Designing an antibody Fv against DnaJ homolog subfamily B member 9

The target was DnaJ homolog subfamily B member 9, with this sequence: MGKDYYNVLGIQKGATEDEIKKAYRKQALRYHPDKNKSPKAEDKFKEIAEAYDVLSDPKKKDVYDRFGEEGTCSVDQTQHVVIKSDE

The starting Fv, numbered sequentially along each chain, was: VH: QVQLQQSGPGLVKPSQTLSLTCGISGDSVSSDKSAWNWLRQSPSRGLEWLGRTYYEDEWYNDYAVSMKSRITINPDTSRNQFSLQLNSVTPEDTAVYYCARAKYYFLSIIGLGFDVWGRGTLVTVSS VL: QSVLTQPPSASGTPGQRVTISCSGSSSNVESSFVNWYQQVPGKPPKLLIYYDRRRPSGVSDRFSGSKSGTSASLAISGLQSEDEADYYCEAYDYSTRELVFGGGTKLTVL

This is the structural model for those sequences.
């Protein structure tokens, strides 16, 4: 099972570019290290940043939407899963 | 297609101000998706991040702690460039100076890495 | 000296796999993403790996990144003579609120 970047941002697949941007901004404010001193906040901020990096770039989003869960599950790697950026 | 073009003098006298400029093509200095950085590299100190400027409804700067008292980074939207001023230089400020872009997201403190670099400017601080 | 620790040198022969380590702390390598740069002498650094493991467009899949705890690693498979360069790791440090670099590793291809 790969990461669900839409779930990380708290939105559904099919969200518009504006909805993705607003969701990211909401999560970034919630987990910003200046306002949230929990060690888990740093990990959450990493997850949010990674999700937005993929979903905010049309090319990366298209690859993720088509191959994300299936591509993640089909990769025979023990330590990491890579989303291909050139597709 | 983003390219960075550096300019500025290569020799600065001690106690003077080092001034460099980085021109931008293929992006806007006021883009809300980019942060504009200065770095330097010397044999004794290696690669050092000096600071950045970026636009998020208004202009912001972040500076390295060691540089805060001497550094200014300013955007120039009319010329699509950004500058570095480093006051009160000493020979220890001798280095190759780079401008670089990193992608920026709202409130991001985690960088995506410096994906575009200027060619570098050797600045020698000497009498 | 440098906040992140790298071996000062590494070497290999063409076709080999080489790894370069980057050791940090819970406030940097563990809690943020690690980026890697390649620098050929006389040129600026070039982004090689970002977000621990992702490759920018145009970077060969011979380069890969990984991370475990406070240590990150760059692997180069199928070593080639043009891989001879300096390699730097970089991360954000939450305690100092700065971007920090390793001291660099000079890779020699024998």
């Amino acid at each position: 099972m790969g990461k669900d970047y839409y779930n990380v941002l708290g939105i559904q697949k099919g969200a518009t570019e504006d909805e993705i941007k607003k969701a990211y901004r909401k999560q970034a404010l919630r987990y910003h290290p200046d306002k949230n001193k929990s060690p888990k906040a740093e990990d959450k901020f990493k997850e949010i940043a990674e999700a937005y990096d993929v979903l905010s770039d049309p090319k990366k989003k298209d690859v993720y939407d088509r191959f994300g869960e299936e591509g993640t599950c089909s990769v025979d790697q023990t330590q990491h899963v890579v989303i291909k950026s050139d597709e | 297609q983003v390219q960075l073009q550096q300019s500025g003098p290569g020799l600065v006298k001690p106690s003077q101000t080092l001034s460099l400029t980085c021109g931008i093509s293929g992006d806007s200095v006021s883009s809300d998706k980019s942060a504009w950085n200065w770095l330097r590299q010397s044999p004794s100190r290696g690669l050092e991040w000096l600071g950045r400027t970026y636009y998020e409804d208004e202009w912001y700067n972040d500076y390295a702690v060691s540089m805060k008292s001497r550094i200014t980074i300013n955007p120039d939207t009319s010329r699509n460039q950004f500058s570095l001023q480093l006051n009160s230089v000493t020979p220890e400020d001798t280095a190759v100076y780079y401008c670089a872009r990193a992608k920026y997201y709202f409130l991001s403190i985690i960088g995506l890495g410096f994906d575009v670099w200027g060619r570098g400017t050797l600045v020698t601080v000497s009498s | 000296q440098s906040v992140l620790t790298q071996p000062p040198s590494a070497s290999g022969t063409p076709g080999q796999r080489v790894t370069i380590s980057c050791s940090g702390s819970s406030s940097n390598v563990e809690s943020s993403f690690v980026n890697w740069y390649q620098q050929v002498p006389g040129k600026p650094p070039k982004l090689l790996i970002y977000y621990d493991r992702r490759r920018p467009s145009g970077v060969s899949d011979r380069f890969s990144g990984s991370k475990s705890g406070t240590s990150a690693s760059l692997a180069i498979s199928g070593l080639q003579s043009e891989d001879e360069a300096d390699y730097y790791c970089e991360a954000y440090d939450y305690s100092t609120r700065e971007l920090v670099f390793g001291g660099g590793t000079k890779l020699t291809v024998l």

The structures and binding effects described here may be plausible, but all were computed and none was measured.

We began in CDR-H3 with VH I109V. The isoleucine lay against the target's Pro33 and Phe45. Predicted binding was essentially unchanged, so the starting Fv remained the working design. Valine touched the target's His32 instead, and one small nonpolar contact apparently served about as well as another.

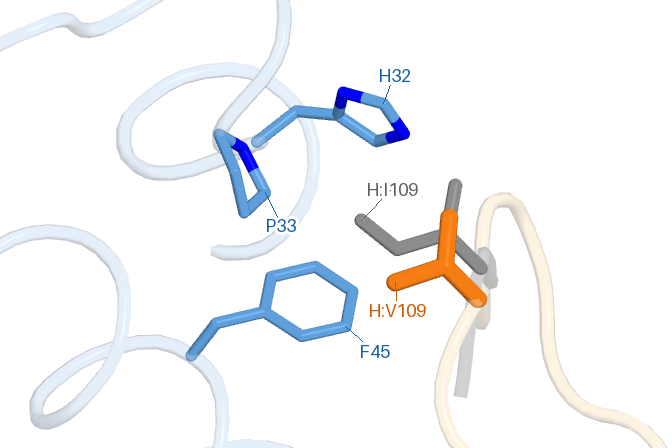
VH I109V near the target's His32, Pro33 and Phe45, with the old side chain gray, the new one orange and target residues blue. Throughout, dashed lines are the polar contacts of just the one model drawn; the text follows the consensus of the predictions, so the two can differ.

Round two brought VL F33L, in CDR-L1, where phenylalanine rested on the target's Lys46. The variant was superior by the score and became the working design. Leucine reached both Lys46 and Glu50 on that helix, perhaps because a flexible aliphatic group fitted their carbon stems better than a flat ring. VL Tyr50 also gained packing and a hydrogen bond with the target's Asp53. At the target's Glu50, VL Arg54 gained a backbone hydrogen bond while VL Arg53 lost a salt bridge.

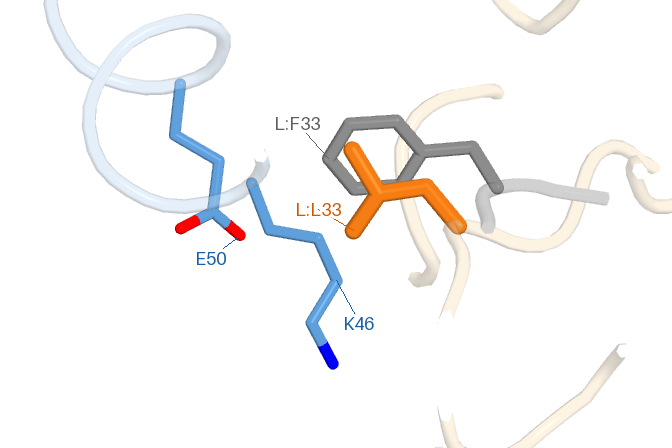
VL F33L beside the target's Lys46 and Glu50.

Next came VH Y105T/F106G, in CDR-H3. VH Tyr105 packed against the target's Tyr24, Tyr52 and Asp53, hydrogen-bonding to the last. VH Phe106 covered the target's Tyr24, Arg25 and Leu29, with a backbone hydrogen bond to Tyr24. Predicted binding was sharply reduced, and no reliable pose emerged. Removing both rings probably emptied a central part of the interface, though their shares could not be separated.

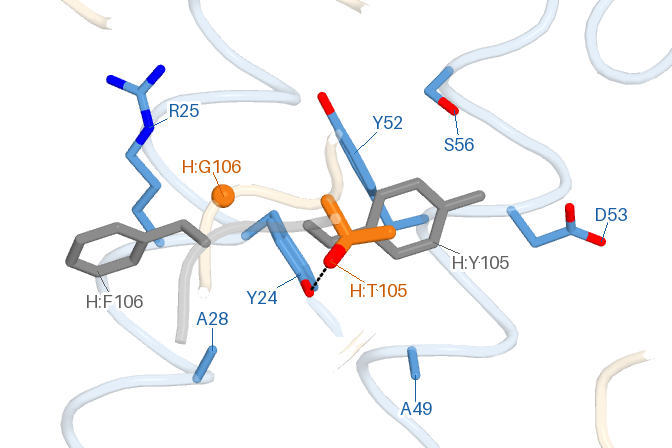
VH Y105T/F106G with target residues including Tyr24, Arg25, Tyr52 and Asp53.

In round four, VL L33D replaced the leucine lying across the target's Lys46 and Glu50. It ranked far lower and could not be placed with confidence. Aspartate might have paired with the lysine, but it likely gave up nonpolar packing and brought a negative charge too near the glutamate.

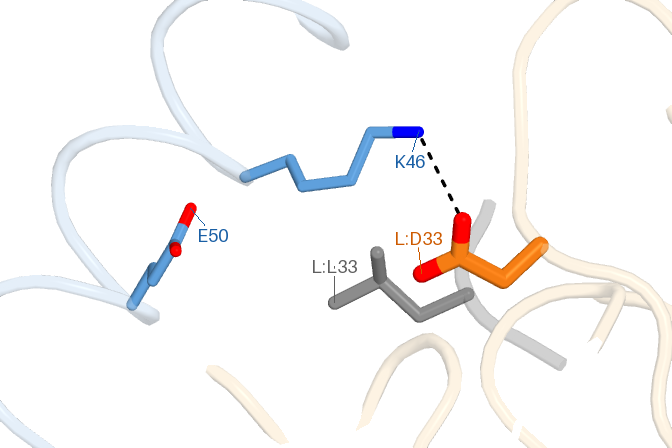
VL L33D with the target's Lys46 and Glu50.

We then moved to CDR-L2 for VL R55I. The arginine only grazed the target's Cys73 and Ser74. This edit was expected to help, and it joined the working design. Isoleucine settled against the target's Val82, suggesting that an uncharged packing group suited this spot, although the pose also shifted and may have contributed.

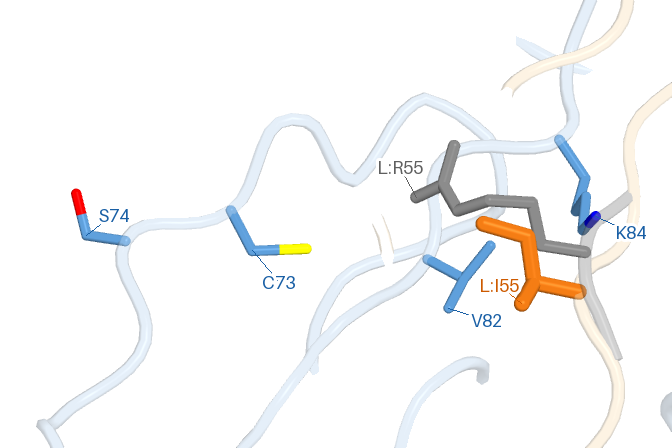
VL R55I near the target's Cys73, Ser74, Val82 and Lys84.

Its neighbor changed in round six, with VL R54Q. This arginine hydrogen-bonded to the target's Tyr5 and the Glu50 backbone, packed on Glu50 and formed a salt bridge with Asp53. The variant badly underperformed in silico, leaving no trustworthy pose. Shorter and neutral, glutamine presumably could not sustain that network.

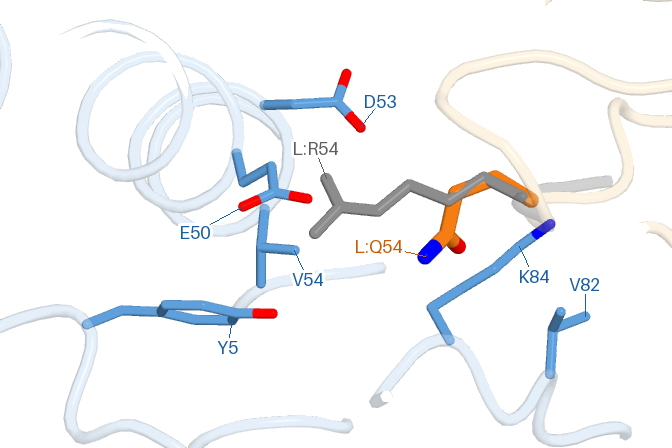
VL R54Q laid onto the earlier design's pose, near the target's Tyr5, Glu50 and Asp53.

Round seven was VL Y94R, in CDR-L3, where tyrosine leaned on the target's Pro33 and Glu42. It was far inferior by the score. Arginine did form a salt bridge with Glu42, but it lost Pro33, and the pose moved. VH gained polar contacts elsewhere, while three links to the target disappeared: VH Ile110 with Lys46, VL Leu33 with Glu50, and the hydrogen bond from VL Tyr50 to Asp53. The new charge pairs seemed a poor exchange for the earlier fit.

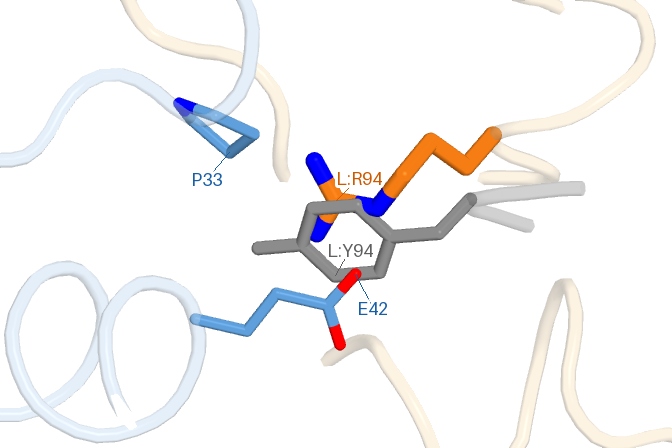
VL Y94R beside the target's Pro33 and Glu42.

Back in CDR-H3, VH L112H altered a leucine that just brushed the target's Asp53. The variant ranked about level, and the working design stayed as it was. Histidine hydrogen-bonded to Asp53, and in a shifted pose VH Ile109 reached the target's His32. These added contacts did not explain the flat result.

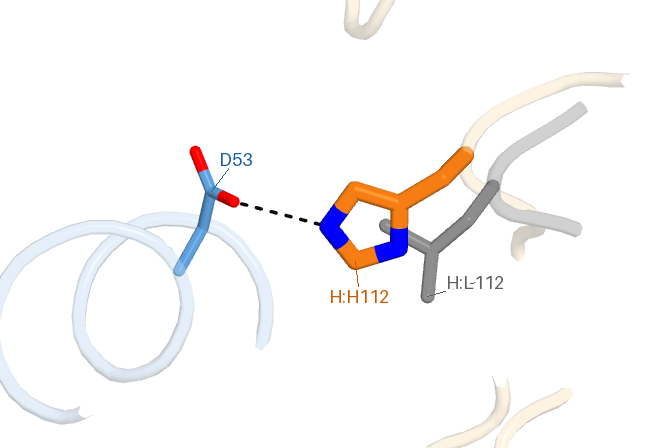
VH L112H next to the target's Asp53.

Round nine combined VH L107M with VL L33S. The VH leucine sat against the target's Ala28, Leu29 and His32, and the VL leucine against its Lys46 and Glu50. Together the edits were expected to hurt greatly, and no dependable pose was found. Small, polar serine may have forfeited the packing that aspartate also lacked, but methionine was never tested alone, so the blame remained unassigned.

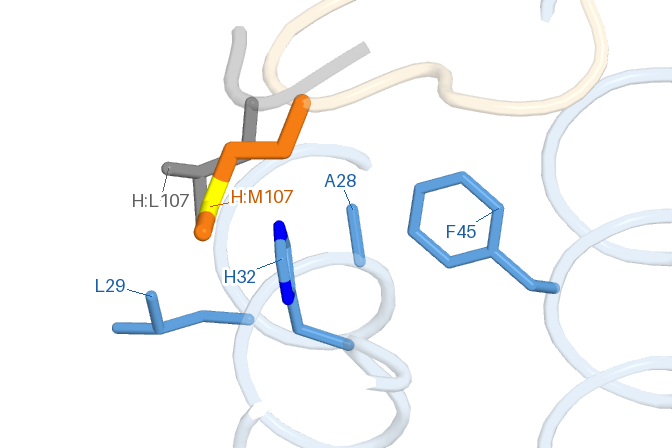
VH L107M with the target's Ala28, Leu29, His32 and Phe45.

VH F106Y/L107A followed, changing the phenylalanine on the target's Tyr24, Arg25 and Leu29 and the leucine on its Ala28, Leu29 and His32. The pair ranked much lower, with the binding geometry uncertain. The added hydroxyl could have been awkward on this largely nonpolar patch, alanine could have left a gap, or both.

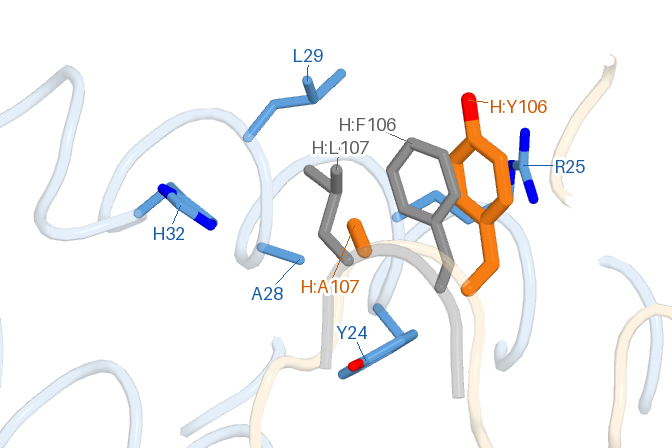
VH F106Y/L107A laid onto the earlier design's pose, by the target's Tyr24, Arg25, Ala28, Leu29 and His32.

Round eleven tried VH I109R, at the isoleucine touching the target's Pro33 and Phe45. Predicted binding was greatly reduced. Arginine traded that packing for a salt bridge with the target's Asp34. Although VH gained other contacts, VL Leu33 left the target's Glu50 and VL Tyr50 left its Asp53. Much as in round seven, a long charged side chain appeared to find a partner at the expense of the wider fit.

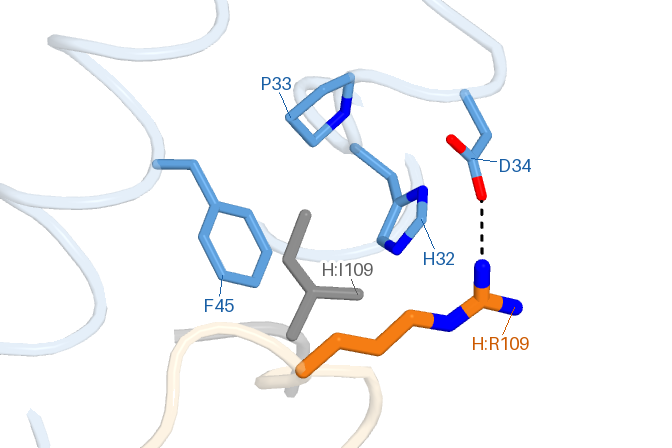
VH I109R among the target's His32, Pro33, Asp34 and Phe45.

With VL L33G, we removed the side chain spanning the target's Lys46 and Glu50. The result was far inferior by the score and had no credible pose. Since glycine introduced no charge, lost packing, perhaps with a looser loop, seemed enough to undermine this site.

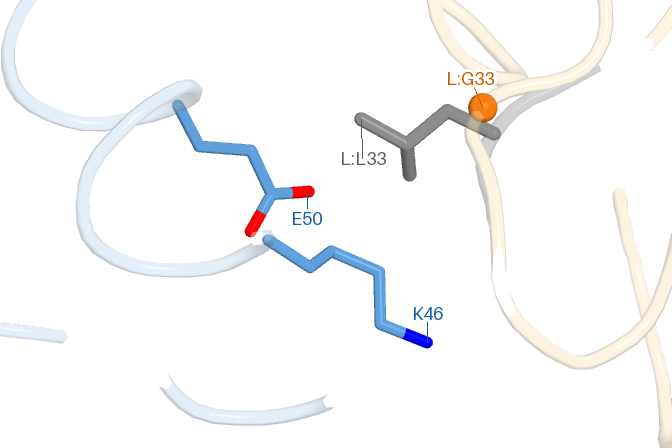
VL L33G laid onto the earlier design's pose, beside the target's Lys46 and Glu50.

Next door, VL S32F replaced a serine that scarcely met the target's Lys46. It underperformed by a wide margin in silico, and its placement was unreliable. So faint a contact did not account for the loss; the large ring may have crowded the interface or reshaped CDR-L1.

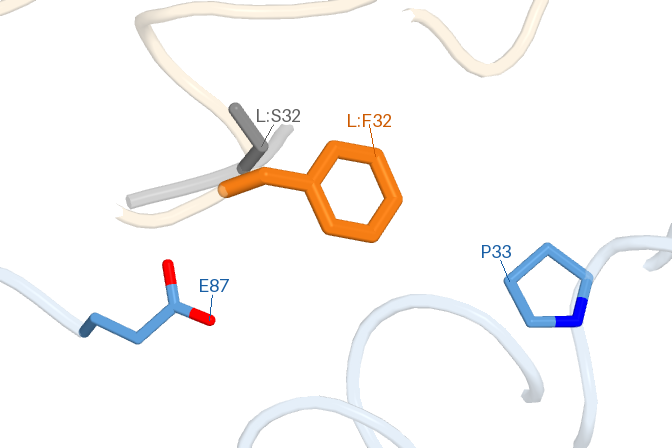
VL S32F with the target's Pro33 and Glu87.

Round fourteen paired VH F106D with VL R54K. The phenylalanine covered the target's Tyr24, Arg25 and Leu29, while the arginine linked its Tyr5, Glu50 and Asp53. This variant ranked far lower, without a convincing pose. Aspartate put a charge where a ring had packed, and lysine kept its charge but lacked arginine's broad hydrogen-bonding head. Either could have been responsible.

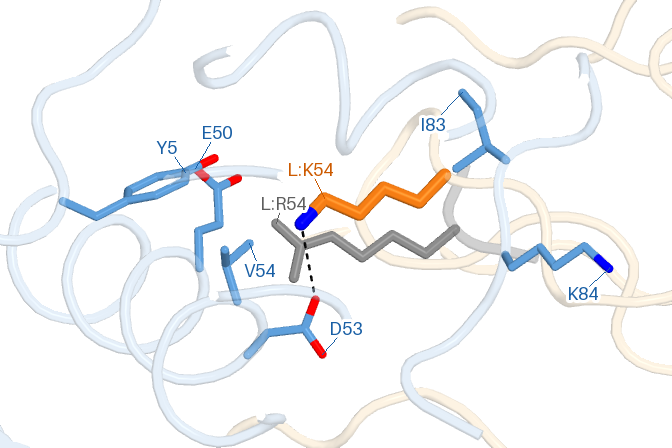
VL R54K near target residues including Tyr5, Glu50 and Asp53.

Then came VH I109P with VL I55Y. The VH isoleucine contacted the target's Pro33 and Phe45, and the VL isoleucine its Val82. Predicted binding was improved, and both edits entered the working design. Proline kept the Phe45 contact, now joined by VH Ser108, while tyrosine lay against the target's His80. Proline may have steadied CDR-H3 and tyrosine may have offered a broader surface, but neither was tested alone.

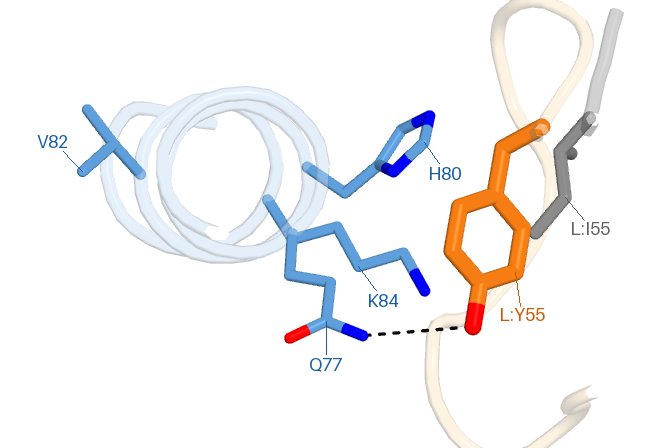
VL I55Y near the target's Gln77, His80, Val82 and Lys84.

Round sixteen tested VL Y50K, in the framework. The tyrosine packed on the target's Asp53 and hydrogen-bonded to both Asp53 and Lys60. The edit was expected to hurt severely, and the pose became uncertain. Lysine could in principle have paired with Asp53, but it lacked the ring and was probably repelled by Lys60.

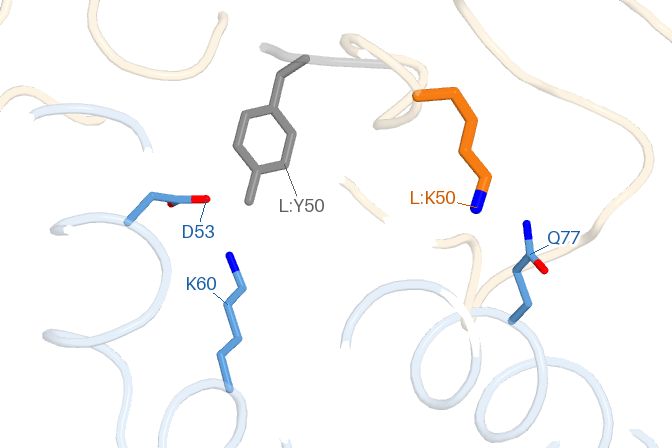
VL Y50K laid onto the earlier design's pose, with the target's Asp53, Lys60 and Gln77.

The best design overall was therefore the one from round fifteen, carrying VH I109P and VL F33L/R55Y. It far outperformed the start in silico, with a confidently predicted interface.

Its sequence was: VH: QVQLQQSGPGLVKPSQTLSLTCGISGDSVSSDKSAWNWLRQSPSRGLEWLGRTYYEDEWYNDYAVSMKSRITINPDTSRNQFSLQLNSVTPEDTAVYYCARAKYYFLSPIGLGFDVWGRGTLVTVSS VL: QSVLTQPPSASGTPGQRVTISCSGSSSNVESSLVNWYQQVPGKPPKLLIYYDRRYPSGVSDRFSGSKSGTSASLAISGLQSEDEADYYCEAYDYSTRELVFGGGTKLTVL

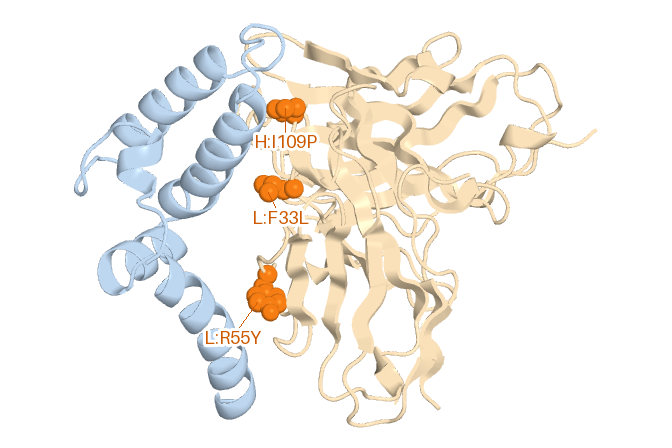
The whole final complex, with the target pale blue, the binder pale orange and side chains that differ from the start as orange spheres.

So what did this target want? The predictions favored aromatic and aliphatic cover from VH Tyr105, Phe106 and Leu107 over the target's Tyr24, Ala28, Leu29 and Tyr52, although those binder positions were only changed in paired edits. They favored a compact nonpolar residue at VH 109, near the target's Phe45, and the ring of VL Tyr94 on its Pro33. Along the target's Lys46, Glu50 and Asp53, they preferred leucine at VL 33, tyrosine at VL 50 and arginine at VL 54. At VL 55 they favored an uncharged packing residue facing the target's His80 or Val82.

The predictions disfavored shrinking these anchors, placing a bulky ring at VL 32, and above all swapping a packing side chain for a charged one, even when it made a new salt bridge.